Side-chain chemistry at an antibody interface with a DUF2132 protein

The site on this bacterial DUF2132 domain-containing protein poses a mixed chemical problem. Aromatic rings lie among charged and amide side chains, spread over helices and loops, so a binder has to cover hydrophobic surface while compensating the polar groups it takes out of water.

Target sequence: MISKDPKKDGLAGRVTKLKDSEQRNNPLHGVRLDAILEELVAKLGWEELGKKINIRSFNYDPSIKSSLAFLRKTPWAREKVEQLYLRVIKK

Starting antibody Fv: VH: QVQLVQSGAEVKKPGASVKVSCKASGYTFTDYFIHWVRQAPGQGLEWMGIINPDSGYTKYNEKFKGKATMTSDTSASTAYMELSSLRSDDTAVYYCARLKRGKDHPLDYWGQGTTVTVSS VL: DIVMTQSPSTLSASVGDRVTITCKASQSIYNFLAWYQQKPGKAPKLLISLASTLRSGVPSRFSGSGSGTEFTLTISSLQPDDFATYFCQQFYSSPETFGQGTKLEIK

Here is the predicted structure of the unmutated complex.
């Protein structure tokens, strides 16, 4: 019965093992997005973060709350944030 | 009905300053950034910067730092842009436009524009 | 700054023609591109957001496509009201930037 798509039903059930495997191999497994963003902002500040990842949320009156809202809806931006975290924090 | 109504045309001499207003109606003024965009005669559009009327936050295109000062008055639902030390190449139509905060939307409503002419 | 390059600068066409205008970004802007129509003496009007989403009230003959660095605006059957200047805008990064415009003229 399962559907496909990372967030769609099609792939979800049939690919449960694949999603779990990706989670276990993901160096960010168990790390919340808000924690990632808080650490990046603490280390870099909004200005430097906005230069490295040039999105409106980081450049136009940024806040953790507004940025999290955007990132949760925007997979490519979330991925950039996560990759920056791995590069800068988890070296 | 959403409207942004700007102040009237201005003719100024070099070295003077001008303050353009942009009065908003038909929506919650503090929910939206106000962008300023200029268009010199026969030219394209240039983004000048933004103001968040709710917090007073501003961000300027580096090209216009020192030239433009953006402010707002939330009680009057009005945004302002002051241009200082005017030069002839500041001659342009100046537009305000709105952007809902936290959205990936482009500029959906624009003011009618304010023509500023700088000549000796 | 992300440079937006439109082509052509001027396009002559007749009522009923299919018209395509292109916009190229100097780096990927994903789908954060808008199209505007501007008539002489008037403010720009938003036609399309996020590369392909038609604004409510815009005729269905307008469509947008593309992602990354190349984008198109298409008018499937040109109407008299469509003769205007068209601008693309990237809103991916600050400073936000516009293409130099494409003037669509009656042939």
């Amino acid at each position: 019965m399962i559907s496909k798509d990372p967030k769609k039903d099609g792939l979800a059930g049939r690919v449960t093992k694949l999603k779990d495997s990706e989670q276990r191999n993901n160096p960010l497994h168990g790390v919340r997005l808000d924690a990632i963003l808080e650490e990046l902002v603490a280390k870099l500040g909004w200005e430097e973060l906005g230069k490295k990842i040039n999105i409106r949320s980081f450049n136009y009156d940024p806040s953790i709350k507004s940025s999290l809202a955007f990132l949760r809806k925007t997979p490519w931006a979330r991925e950039k944030v996560e990759q920056l975290y791995l590069r800068v924090i988890k070296k | 009905q959403v409207q942004l109504v700007q102040s009237g045309a201005e003719v100024k001499k070099p070295g003077a300053s001008v303050k353009v207003s942009c009065k908003a109606s038909g929506y919650t003024f503090t929910d939206y950034f106000i962008h300023w965009v200029r268009q010199a005669p026969g030219q394209g559009l240039e983004w000048m910067g933004i103001i968040n009327p709710d917090s007073g936050y501003t961000k300027y295109n580096e090209k216009f730092k020192g030239k433009a000062t953006m402010t707002s008055d939330t009680s009057a639902s009005t945004a302002y842009m002051e241009l200082s030390s005017l030069r002839s190449d500041d001659t342009a139509v100046y537009y305000c436009a709105r952007l809902k905060r936290g959205k990936d939307h482009p500029l959906d409503y624009w003011g009618q524009g304010t023509t500023v002419t700088v000549s000796s | 700054d992300i440079v937006m390059t439109q082509s052509p600068s001027t396009l002559s066409a007749s009522v009923g023609d299919r018209v395509t205008i292109t916009c190229k970004a100097s780096q990927s802007i994903y789908n954060f591109l808008a199209w505007y129509q501007q008539k002489p003496g008037k403010a720009p009007k938003l036609l399309i957001s996020l590369a392909s989403t038609l604004r409510s009230g815009v005729p269905s003959r307008f469509s947008g496509s593309g992602s990354g660095t190349e984008f198109t605006l298409t008018i499937s059957s040109l109407q008299p009201d469509d003769f205007a200047t068209y601008f693309c805008q990237q809103f991916y990064s600050s400073p936000e930037t516009f293409g130099q415009g494409t003037k669509l003229e009656i042939k």

All structures and binding outcomes here come from computation, not from measurement. Binder residues carry the label VH or VL, and numbering runs sequentially along each chain instead of following an antibody scheme. Each mutant is made from, and compared with, the current lead, which at first is the starting design.

Mutant 1. Consider VH N52→I in CDR-H2, where the asparagine hydrogen-bonds to target D61. Relative to the current lead, predicted affinity is lowered, and the asparagine stays. The model cannot place this mutant reliably, so its contacts are unknown. A plausible cause is that a branched hydrocarbon offers the neighboring carboxylate no polar partner.

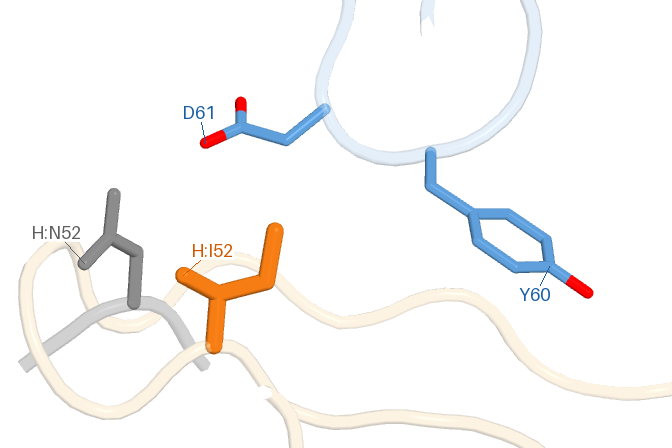
VH N52→I beside target Y60 and D61, with the old side chain in gray, the new one in orange and target residues in blue. Here and below, any dashes link polar atoms that lie close in one sampled model; the text counts only contacts that most of the models share.

Mutant 2. VH F33→K replaces a CDR-H1 ring that rests against target Y60 and D61. The predicted binding verdict is unfavorable, and the phenylalanine is kept. No dependable bound structure emerges. Lysine might seem a partner for the aspartate, but a flexible, charged chain is probably a poor replacement for a flat surface against the tyrosine.

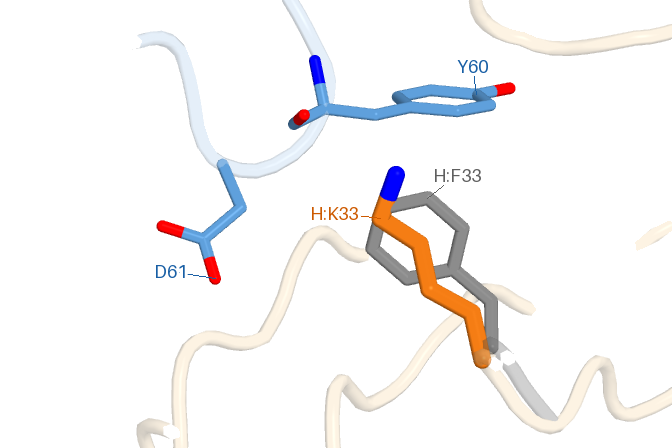
VH F33→K near target Y60 and D61, with the mutant laid onto the earlier design's pose.

Mutant 3. VL S93→N alters a CDR-L3 serine that touches target N54 and hydrogen-bonds to it. The computed consequence for complex formation is no real difference, so the current lead stands. Asparagine makes both kinds of contact too, which suggests that one small, neutral, polar group can stand in for another here.

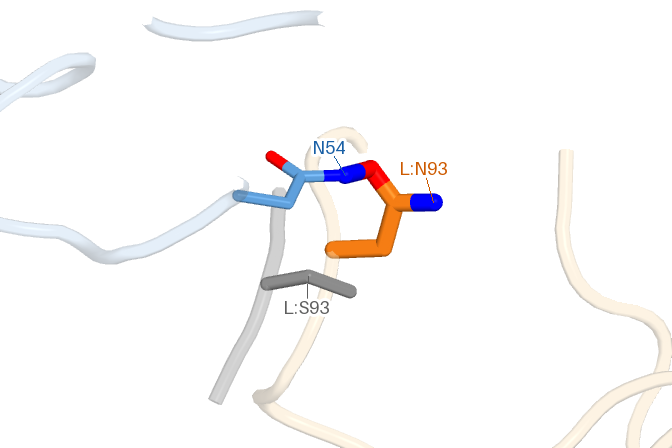
VL S93→N beside target N54.

Mutant 4. VL Y30→L changes a CDR-L1 tyrosine lying against target W76 and K80. When it is applied, binding is expected to persist about unchanged, and the substitution is not taken up. Leucine still reaches target W76 but not K80, while the backbone of VH G102 gains a hydrogen bond to target K73. Either the lost contact matters little or the new bond offsets it.

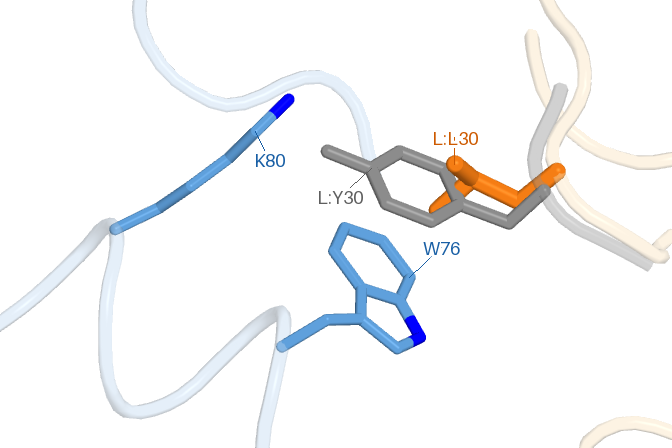
VL Y30→L with target W76 and K80.

Mutant 5. VL S93→T adds a methyl group to the serine that bonds to target N54. According to the structural model, binding is essentially unaffected, and serine remains. Threonine touches target N54 without the hydrogen bond, and VH N52 settles against target D61. That particular bond therefore seems to contribute little on balance.

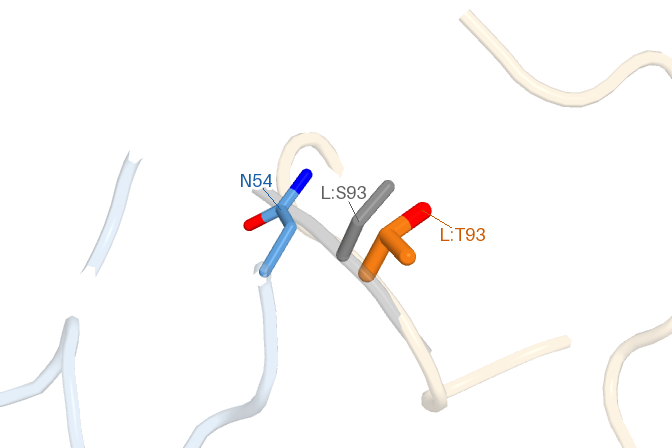
VL S93→T beside target N54.

Mutant 6. VH K103→E reverses a charge in CDR-H3, where the lysine sits close to target K73. The prediction is a probable improvement, and this mutant becomes the current lead. Glutamate hydrogen-bonds to the backbone of target R56 and S57 and to the S57 side chain, and lies against both residues and target F70. VH N52 also fits more closely against target D61. Relief of repulsion between the two lysines likely helps, perhaps along with the new bonds.

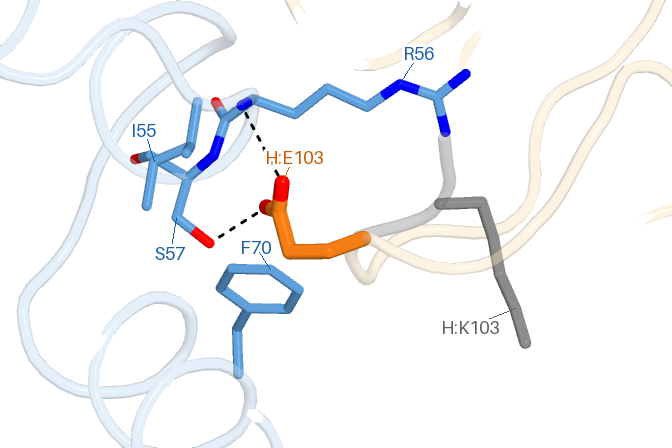
VH K103→E among target I55, R56, S57 and F70.

Mutant 7. Consider VL Y92→L in CDR-L3, where the tyrosine leans on target W76 and hydrogen-bonds to target K80. Predicted affinity is raised greatly, and the substitution is carried forward. Leucine keeps the tryptophan contact and gives up the bond to the lysine. Its neighbors gain hydrogen bonds, from the VL F91 backbone to target R56 and from VL S93 to the backbone of target N54. The smaller side chain may let the whole loop seat better.

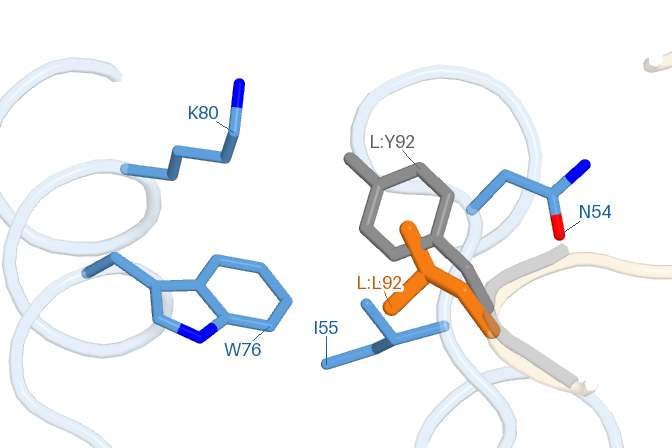
VL Y92→L with target N54, I55, W76 and K80.

Mutant 8. VH Y57→L replaces a CDR-H2 tyrosine that spans target Y60, D61 and P62 and hydrogen-bonds to the backbone of target N59. Here the computed verdict on binding is unfavorable, so tyrosine stays. Leucine touches only target Y60 and P62, and both VH N52 and VH S55 lose their bonds to target D61, although VH R101 gains a salt bridge to it. The tyrosine appears to support the surrounding polar network as well as making its own contacts.

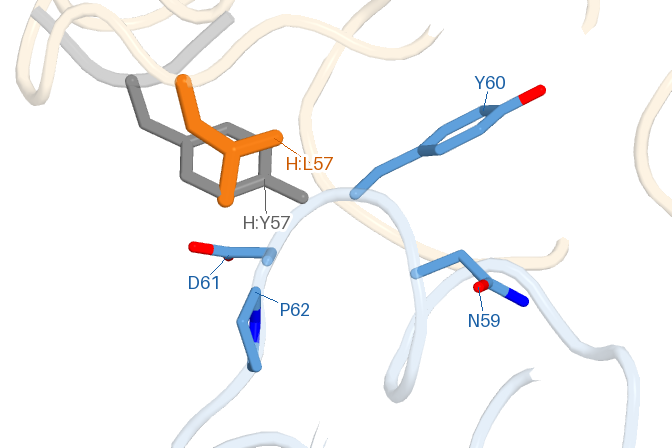
VH Y57→L against target N59, Y60, D61 and P62.

Mutant 9. VL S93→D puts a charge where serine now touches target N54 and bonds to its backbone. The modelled consequence for complex formation is a large loss, and the current lead is unchanged. Aspartate still touches and hydrogen-bonds to target N54, though no longer to its backbone. Farther away, VH Y57, K59 and L99 lose their packing against target P62, N59 and Y60, respectively. Since asparagine and threonine are tolerated, albeit in an earlier lead, the likely trouble is the cost of partly burying a charge.

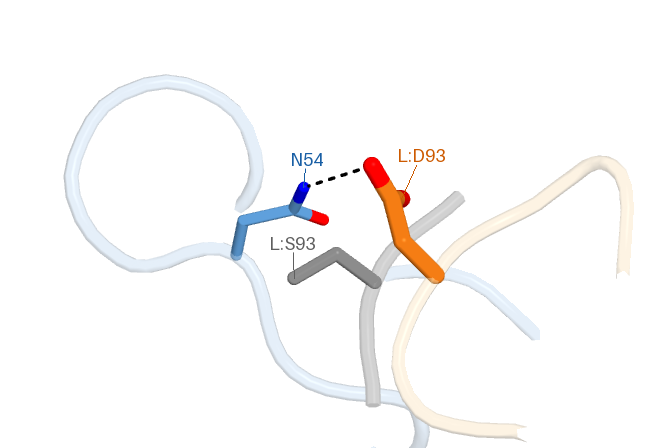
VL S93→D beside target N54.

Mutant 10. VL E96→L exchanges a CDR-L3 glutamate that forms a salt bridge with target R56 and both touches and hydrogen-bonds to target Y60. When it is applied, binding is expected to weaken sharply, so glutamate is retained. The model finds no trustworthy arrangement of the complex. Leucine can supply neither polar interaction, and probably leaves the arginine without a countercharge inside the interface.

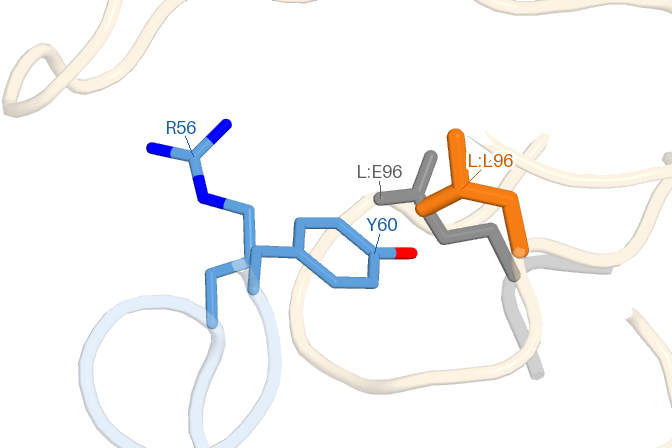
VL E96→L with target R56 and Y60.

Mutant 11. VH N52→H puts an imidazole in place of the amide bonded to target D61. According to the model, this leaves binding much as it is, and the current lead stands. Histidine keeps the hydrogen bond and rests against the aspartate, while VH R101 gains a salt bridge to target D61 and a bond to the backbone of target Y60. A polar ring seems acceptable here, though the contacts do not explain why these additions bring no gain.

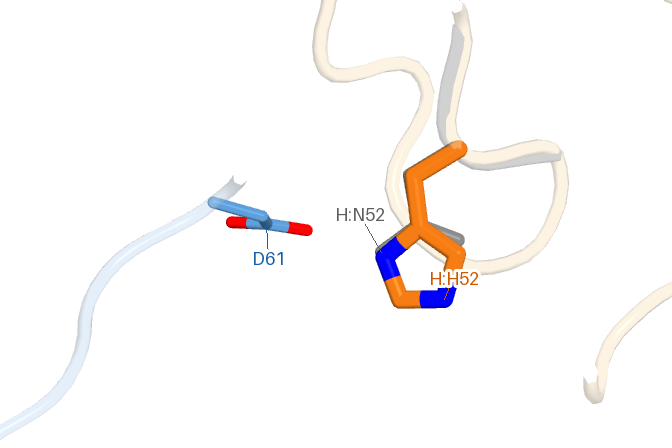
VH N52→H beside target D61, with the old binder laid onto the new pose.

Mutant 12. VL F32→Y adds a hydroxyl to a CDR-L1 ring that contacts target F70 and W76. The computed effect is a probable improvement, and this mutant becomes the current lead. Tyrosine keeps only the contact with target W76 and shows no new hydrogen bond, while VH L99 loses touch with target Y60. The contacts do not account for the gain.

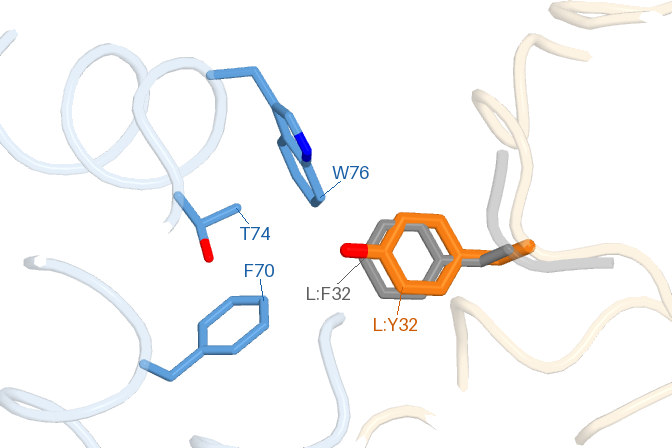
VL F32→Y near target F70, T74 and W76.

Mutant 13. Consider VL Y32→I, which trades the ring lying on target W76 for a branched aliphatic group. Predicted affinity is lowered steeply, and tyrosine stays. Isoleucine makes no consistent contact with the target. Hydrophobicity alone seems insufficient, probably because the position calls for the reach and flat face of a ring.

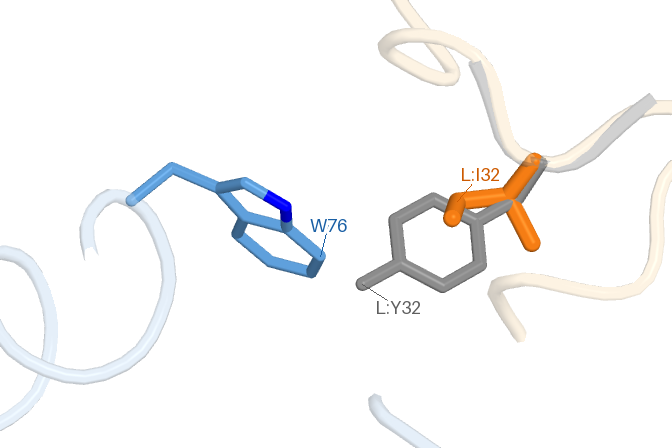
VL Y32→I near target W76, with the old binder laid onto the new pose.

Mutant 14. VH N52→Q lengthens by one methylene the amide that bonds to target D61. The predicted verdict is neutral, and asparagine is kept. Glutamine only grazes the aspartate. VH R101 gains a salt bridge to target D61, VH L99 meets target Y60 and the VH G102 backbone bonds to target R56, while VH D104 leaves target F70. With histidine and glutamine tolerated but isoleucine disfavored, polarity may matter more here than the direct bond.

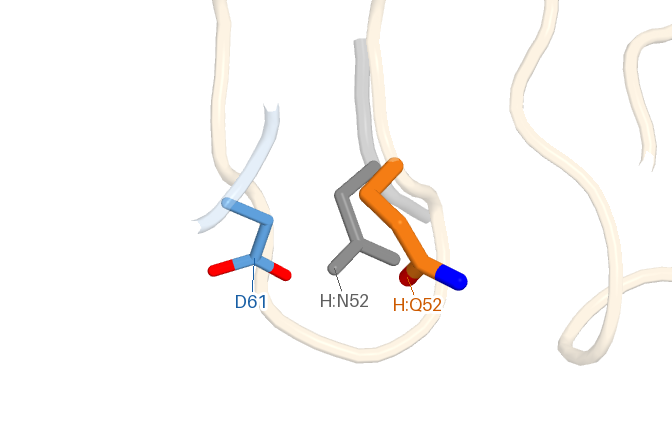
VH N52→Q beside target D61, with the old binder laid onto the new pose.

Mutant 15. VL Y32→P puts proline in place of the tyrosine against target W76. With this substitution, binding is expected to weaken greatly, and the current lead is retained. Proline still touches the tryptophan, VL Y30 gains packing and a hydrogen bond with target K80, and VH K59 meets target Y60. However, VH Y57 leaves target P62, and hydrogen bonds break between VH K59 and target N59 and between VL S93 and the target N54 backbone. Losing the aromatic ring, perhaps with a change in loop shape, may shift how the Fv sits.

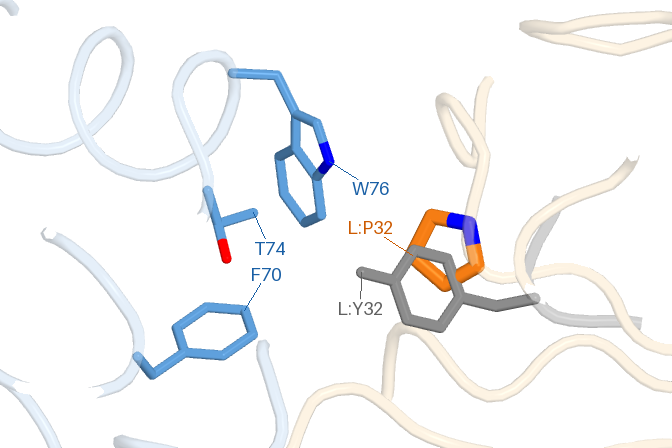
VL Y32→P near target F70, T74 and W76.

Mutant 16. VL F91→S alters a CDR-L3 residue whose ring lies against target R56 and whose backbone hydrogen-bonds to it. The prediction is a probable impairment, and a large one, so phenylalanine stays. Serine preserves the backbone bond but not the packing, and VH L99 gains contact with target Y60. Arginine often pairs well with aromatic faces, and losing that cover is the likely cost.

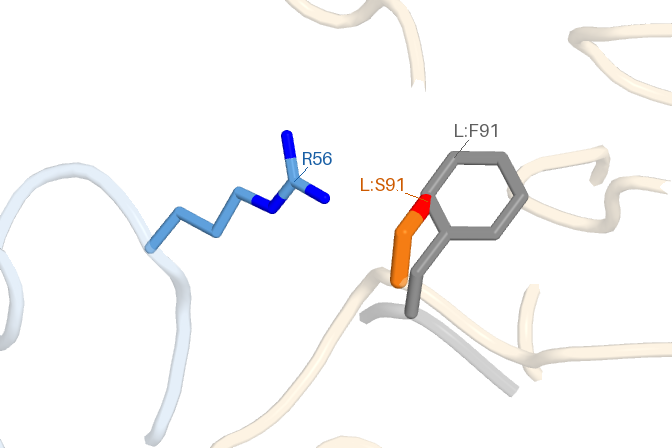
VL F91→S beside target R56.

The best design overall is mutant 12, which carries VH K103→E, VL Y92→L and VL F32→Y. It is predicted to bind far better than the starting design, and its interface is modelled with confidence.

Final sequence: VH: QVQLVQSGAEVKKPGASVKVSCKASGYTFTDYFIHWVRQAPGQGLEWMGIINPDSGYTKYNEKFKGKATMTSDTSASTAYMELSSLRSDDTAVYYCARLKRGEDHPLDYWGQGTTVTVSS VL: DIVMTQSPSTLSASVGDRVTITCKASQSIYNYLAWYQQKPGKAPKLLISLASTLRSGVPSRFSGSGSGTEFTLTISSLQPDDFATYFCQQFLSSPETFGQGTKLEIK

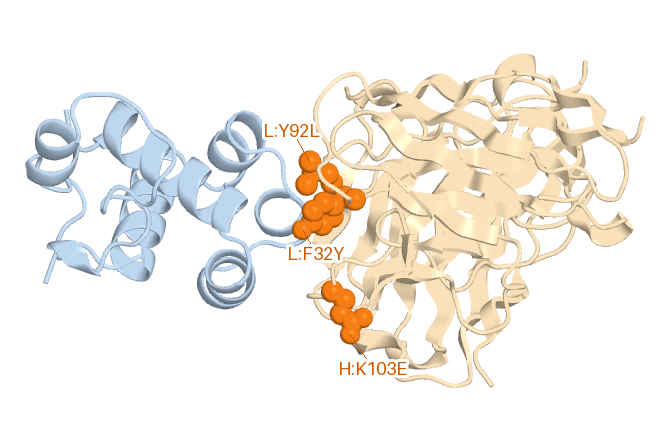
The whole final complex, with the target in pale blue, the binder in pale orange and the side chains that differ from the start as orange spheres.

The predictions favor a binder that engages three parts of this target. At target R56, they favor a carboxylate at VL 96, which also bonds to target Y60, and an aromatic ring at VL 91. Along the target loop from Y60 to P62, they favor phenylalanine at VH 33, tyrosine at VH 57 and a polar residue at VH 52. At target W76, they favor leucine over tyrosine at VL 92 but a ring at VL 32, preferably tyrosine, while VL 30 accepts either tyrosine or leucine.

Glutamate is preferred to lysine at VH 103. Its direct contacts do not persist in the final model, so avoiding positive charge near target K73 may be the main lesson there. VL 93 tolerates small, neutral, polar residues. The predictions advise against aspartate at that position, against replacing VH N52 or VL E96 with hydrocarbon, and against removing the rings at VH 33, VH 57, VL 32 and VL 91.